User: Which surface of this flavin reductase family protein does my 72-residue minibinder cover?

Target: MTAMEGLEDLDGIISDPGEMTSAFSGFPSGVAALSARVHGEPTVMIVSSFAVGVSHNPPMVSFAAQHTSTTWPLLSHAQAIGISVLGEGHSDKARQLGSRSKAARFADLRTVEAESGAIFLDEAPVWLECTVEHSYPAGDHDIIVLRVLAMRSDDERSPVVWHRRRMRLLGE

Starting binder: QRESDLREGSGGSVNPATGYASFQLRDDADAEAFAEWFRRNIPDDPANRALLRLILALAKEFGTSEVSLKLY

This is the structural model for those sequences.
Amino acid sequence: MTAMEGLEDLDGIISDPGEMTSAFSGFPSGVAALSARVHGEPTVMIVSSFAVGVSHNPPMVSFAAQHTSTTWPLLSHAQAIGISVLGEGHSDKARQLGSRSKAARFADLRTVEAESGAIFLDEAPVWLECTVEHSYPAGDHDIIVLRVLAMRSDDERSPVVWHRRRMRLLGE
Amino acid sequence: QRESDLREGSGGSVNPATGYASFQLRDDADAEAFAEWFRRNIPDDPANRALLRLILALAKEFGTSEVSLKLY
């Protein structure tokens, strides 16, 4: 019984990207749509790196933007950005769209635009109206920190999570 | 123009070694390339098929859209 159980499987980061991807996928993350009207054009990013609770006072949230993103530079100049946490209602509506006639798909997917130009998805469990607070380099991404100016939540709506390359619904 | 060039076949960039896929969905060709990549690389189940449809529906409604998914 001399081996320390479990520690012998603790490997350093090495050249096999598959091991890192497997390990990281074990941690679930939120999925959010970030959206605003920029120079007259509605603009959206859908990200699976969204997280709340970066700060409580003031309230701050975050996501990771790849340095190669061409959409984030546009959104980063918006007066305010609307963040919609994706929920199970969005999953259900997408399934309905897939089963309808090809002509009627957008009728059920609605957005709401604030005077600031922030854009939100209807039926989201959480809306956050935000401004960019900080951007910090982190390897091949920037960690974007956003200050929350206004929020709306609906406890009756359940969010989705991204885990092991699957969009999962919360039970209960 | 800033596009580097060309008619990129996929409209996006994928780096499996870093665990991220990012696609800018500018038109129907970009959307089709993303959908094909998604079906090959993301596990096939009803929820993921719904996510794909949602992303494509949003891309169709918005003038500028991007999706960034962790492959992990």

Model: It covers an exposed strand edge, target V44 to S48, and the patches on either side. The binder's third strand pairs with that edge, while its second helix runs from target W162 and M167 past L109 to P42. All structures and binding effects here are predictions and may be mistaken.

User: In that helix, L54 meets target L86 and L109, I55 meets target I46, and F62 lies against target P42, T43, V44, T111 and I119. Determine whether binding rises after L54T+I55F+F62V.

Model: No, it is predicted to fall. T54 trades its leucine contacts for a hydrogen bond to target H90's backbone, F55 still meets I46, and V62 falls short of T111 and I119. Lost hydrophobic packing is a plausible cause. The starting design remains the incumbent, our best so far.

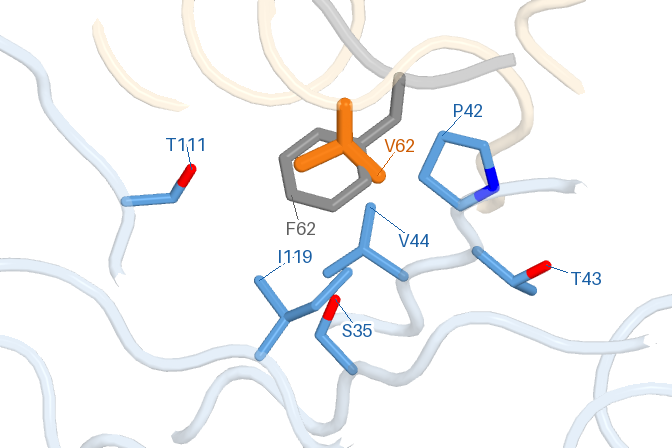
F62V near target P42, T111 and I119, with the old side chain gray, the new one orange and target residues blue. Each close-up shows one of several predicted models, with close polar atoms joined by dashes; only those that persist from model to model count as bonds in the text.

User: A47, early in the same helix, only grazes target R95 and M167. Would A47G make the binder better?

Model: Probably, yes. Glycine grazes the same residues, and some contacts disappear elsewhere, so the contacts don't explain the gain. This mutant becomes the incumbent.

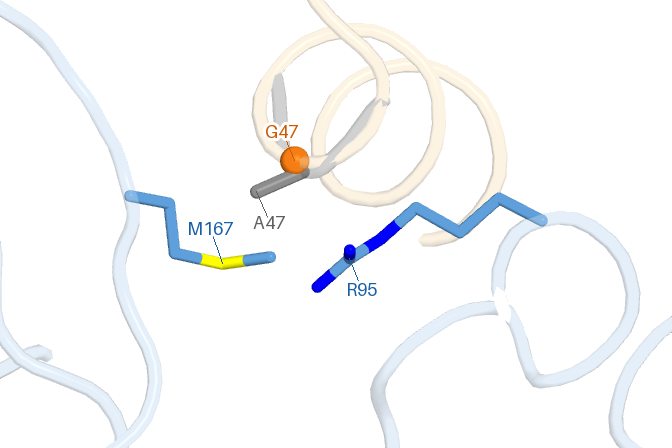
A47G beside target R95 and M167.

User: Loop residue T64 touches target T43 and pairs with V44's backbone, while S65 in the third strand brushes target V44 and T71. How does T64H+S65L change affinity?

Model: It probably lowers it. L65 gains packing against target V44, M45 and I46, but H64 loses the backbone pairing, as does binder G63 with target P42. Fraying at the strand's entrance may outweigh the added packing.

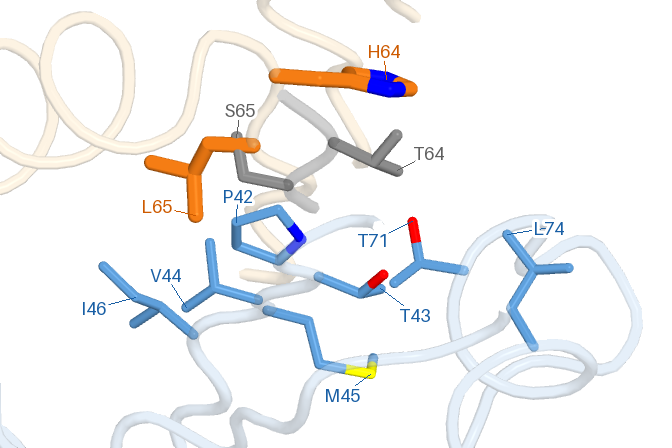
T64H+S65L along target P42 through I46.

User: Helix residue L51 rests against target W162 and M167, and F62 spans the target's P42 to I119 patch. L51I+F62R: good idea or bad idea for binding?

Model: Bad idea; predicted binding drops. Binder I51 and L69 lose target W162, and R62 loses target T43 and I119. A charged side chain may suit that largely nonpolar patch poorly, though either replacement could be responsible.

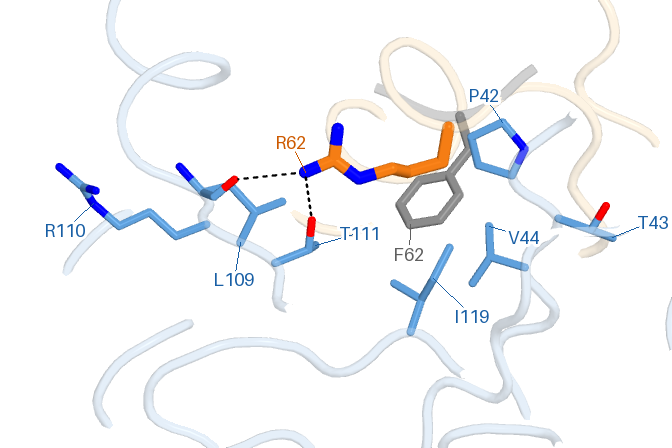
F62R among target P42, V44, T111 and I119.

User: Along the helix, L54 now touches target L86, E61 skims target P42 and L109, and F62 holds its usual patch. Determine whether binding rises after L54Y+E61M+F62I.

Model: No, it is expected to fall. Y54 reaches target H90, L109 and L121, and M61 meets target L109 and T111, but I62 loses T111 and I119. Each mutant lacking F62 has lost I119 and fared worse, suggesting that the ring's reach matters, although none isolates it.

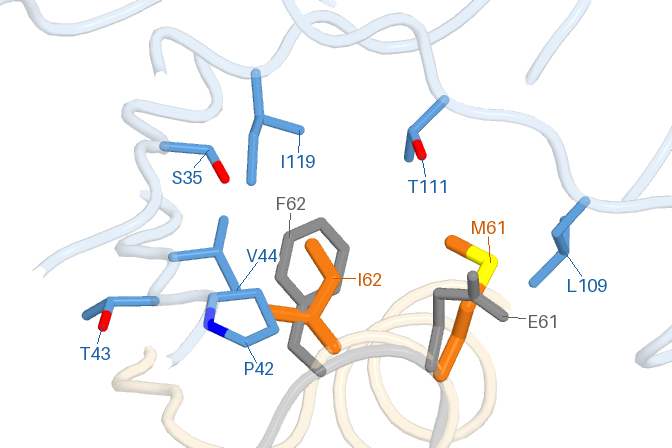
F62I+E61M near target V44, L109, T111 and I119.

User: Loop residue R2 has no lasting target contact, S22 in the second strand grazes target Q66, and S65 brushes target V44 and T71. Would R2P+S22I+S65V make the binder better?

Model: Probably, yes. I22 settles against target Q66 and S69, V65 against target V44, and P2 stays unengaged. Beta-branched side chains favor strands and add packing surface, which may explain the gain. All three replacements enter the incumbent.

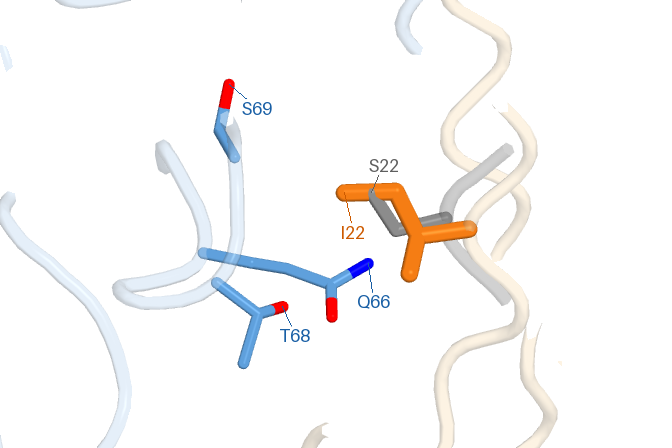
S22I beside target Q66, T68 and S69.

User: Helix residue P46 makes no stable contact. Strand residue S68 pairs with the backbone of target I46 and S48 and hydrogen-bonds to Q66. How does P46E+S68Q change affinity?

Model: It probably raises it. Q68 keeps the pairing, lies against target M45 and Q66, and hydrogen-bonds to target S69 and Q66's backbone. E46 merely skims target S101 and A103. Glutamine's longer reach is a plausible reason, even though binder G63 and T64 lose their backbone pairing. Both replacements carry forward.

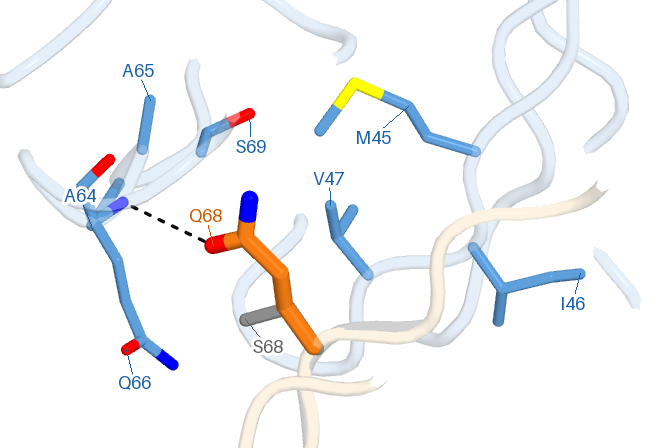
S68Q among target M45, Q66 and S69.

User: Loop residue G63 now lacks a lasting contact. K70, in the third strand, hydrogen-bonds to target S29, bonds through its backbone to target S48 and W162, and leans on S49 and W162. G63A+K70P: good idea or bad idea?

Model: Bad idea; modelled binding drops. A63 touches target E41 and restores pairing with P42, but P70 keeps only its packing against W162. The lost hydrogen bonds may cost more than the loop recovers.

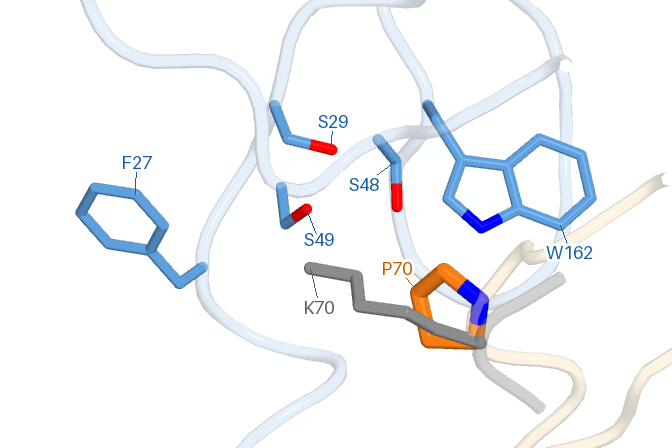
K70P near target S29, S48 and W162.

User: Binder L51 contacts target W162 and M167, and K70 bonds to target S29, S48 and W162. Determine whether binding rises after L51F+K70P.

Model: No, the prediction is that it falls. F51 adds contact with target I46. P70 keeps the W162 bond but loses those to S29 and S48, and binder Q68 also unpairs from S48. A disturbed strand end is the likely problem.

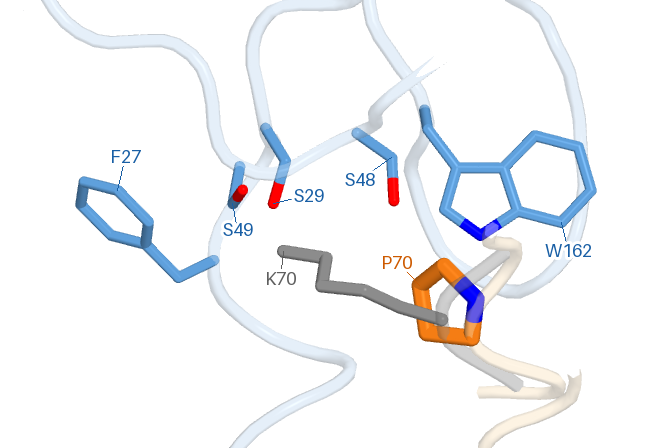
K70P with target S48, S49 and W162.

User: Helix residue A57 sits against target L109, while K70 engages target S29, S48, S49 and W162. Would A57E+K70P make the binder better?

Model: Probably not; it looks worse. E57 only brushes target R105 and L109, and P70 retains just the W162 packing. Either loss could contribute, though proline is the recurring suspect.

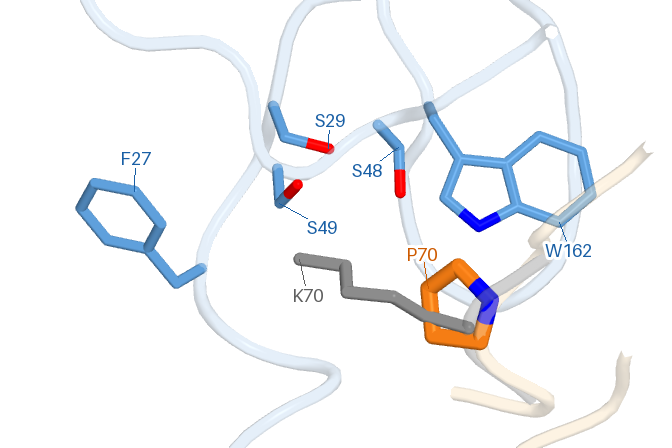
K70P beside target F27, S29 and W162.

User: Loop residue T18 makes glancing contact with target D140. How does T18S change affinity?

Model: It probably leaves it about unchanged. Serine grazes D140 too, so threonine's methyl group seems to add little at this fringe. The incumbent keeps T18.

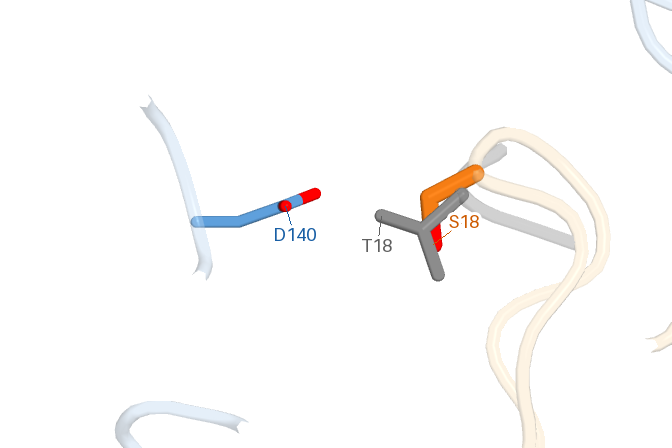
T18S next to target D140.

User: Take binder K70 alone, with its bonds to target S29, S48 and W162. K70P: good idea or bad idea for binding?

Model: Bad idea; computed binding drops. Proline still rests against W162, but those hydrogen bonds and the contact with target S49 vanish. This replacement is enough by itself to hurt, presumably because proline lacks both a backbone NH and lysine's long, polar-tipped side chain.

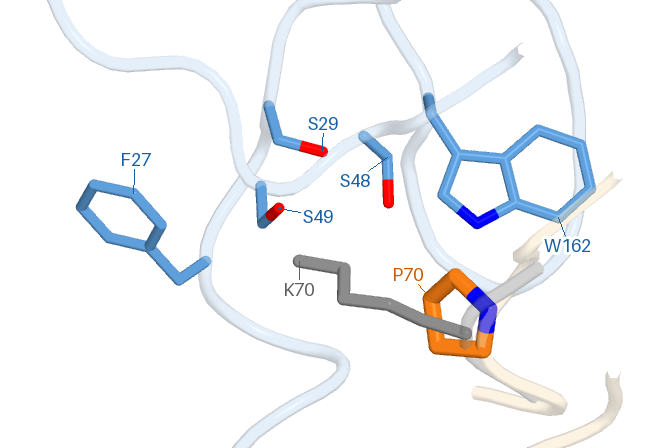
K70P among target S29, S48, S49 and W162.

User: Binder G47 skims target M167, and Q68's side chain engages target M45, Q66 and S69. Determine whether binding rises after reverting both with G47A+Q68S.

Model: No, it is predicted to fall. A47 sits more firmly against M167. S68 keeps the backbone pairing and a bond to Q66, but loses glutamine's packing and its S69 bond. That fits a benefit from glutamine's reach, although undoing the favorable A47G could also account for it.

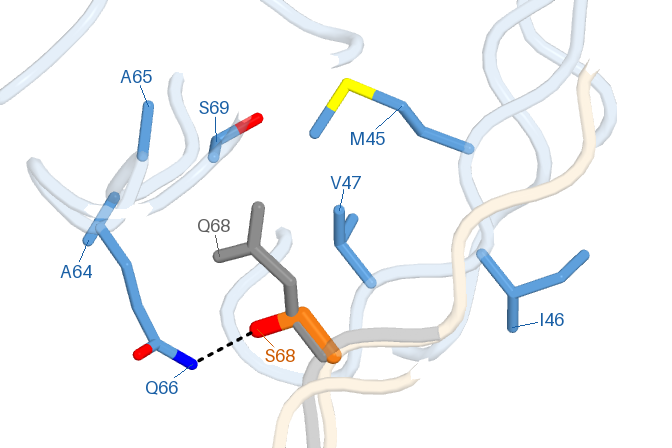
Q68S near target M45, Q66 and S69.

User: Y20, in the second strand, lies against target Q66 and H141. A57 meets target L109, and K70 holds target S29, S48 and W162. Would Y20I+A57E+K70P make the binder better?

Model: Probably not; this mutant looks worse. I20 loses H141. E57 touches L109 and bonds to its backbone, but approaches the like charge of target D108. P70 again loses the S29 and S48 bonds, which may suffice to explain the result.

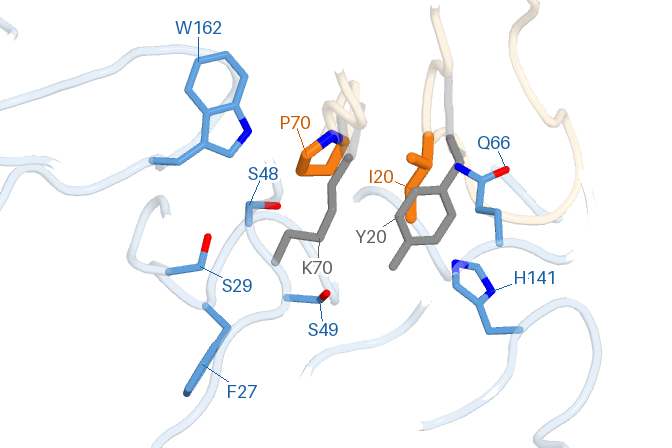
K70P+Y20I with target S29, S48, Q66, H141 and W162.

User: Q24, also in the second strand, brushes target T68 and T70, and K70 has its bonds around target S48. How does Q24N+K70P change affinity?

Model: It probably lowers it sharply. N24 hydrogen-bonds to T70, but P70 loses its bonds to target S29 and S48, and binder Q68 unpairs from S48. L51F+K70P shows similar damage with a smaller drop, so the contacts don't explain the size of this one.

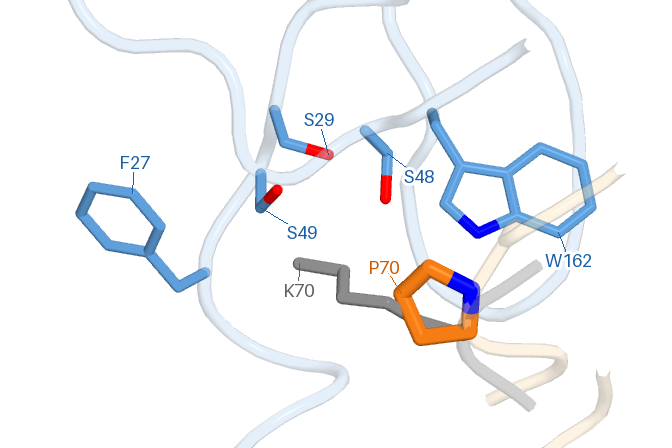
K70P alongside target S29, S48 and W162.

User: Helix residues A57 and E61 both touch target L109. A57E+E61L: good idea or bad idea?

Model: Neither, really. Predicted binding holds about steady. L61 keeps the L109 contact, while E57 skims target F106, A107 and L109. These positions seem tolerant, unless the two effects cancel. The incumbent stays.

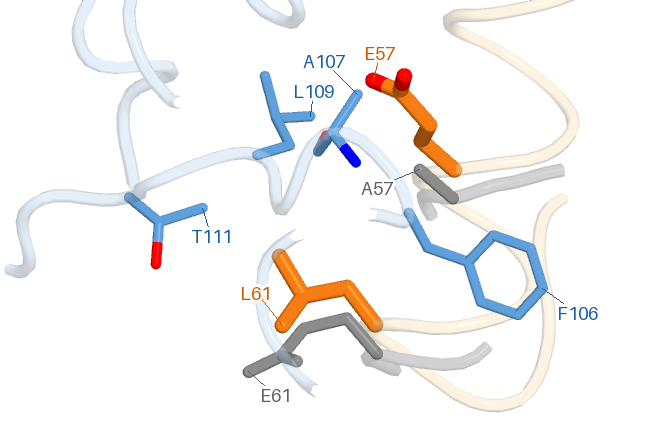
A57E+E61L near target F106, A107 and L109.

User: In the loops, I42 grazes target W162 and R165, and L71 also grazes R165. Determine whether binding rises after I42V+L71Q.

Model: No, it is expected to fall. V42 brushes target R165, and Q71 brushes target T21 and R165. Farther away, binder E66 loses its packing against target M45 and a hydrogen bond to target T70. The local contacts explain little, so the effect may be indirect.

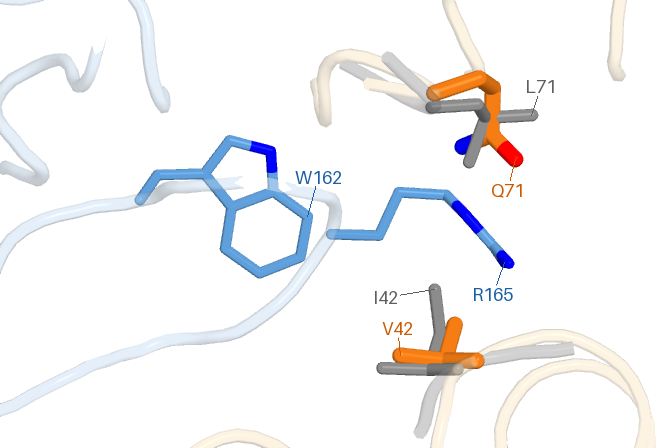
I42V+L71Q beside target W162 and R165.

User: Which design comes out best?

Model: The incumbent carrying R2P+S22I+P46E+A47G+S65V+S68Q. It is predicted to be far better than the start, with a confidently modelled interface.

Final binder: QPESDLREGSGGSVNPATGYAIFQLRDDADAEAFAEWFRRNIPDDEGNRALLRLILALAKEFGTVEVQLKLY

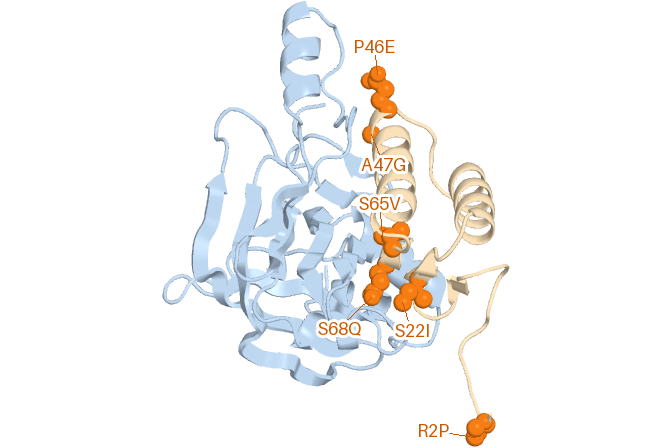
The final complex, with the target pale blue, the binder pale orange and side chains that differ from the start as orange spheres.

User: What does this target want from a binder?

Model: The predictions favor a strand that pairs with target V44, I46 and S48 through binder positions 66 and 68. Long polar side chains suit this strand: E66 bonds to target S69, T70 and T71, Q68 to target Q66 and S69, and K70 to target S29. Beta-branched I22 and V65 add packing, though their separate effects are untested.

On the helix, they favor leucines at 51, 54 and 58 against the target's nonpolar surface, an aromatic F62 reaching target T111 and I119, and, for unclear reasons, glycine at 47. At the rim, binder D45 forms a salt bridge with target R166, N48 bonds to the nearby target backbone, and Y20 and Y72 supply aromatic contacts.

The clearest thing to avoid is proline at 70. Mutants that swap F62 for a smaller or charged residue also look worse, and added packing elsewhere rescues neither kind of replacement in these predictions.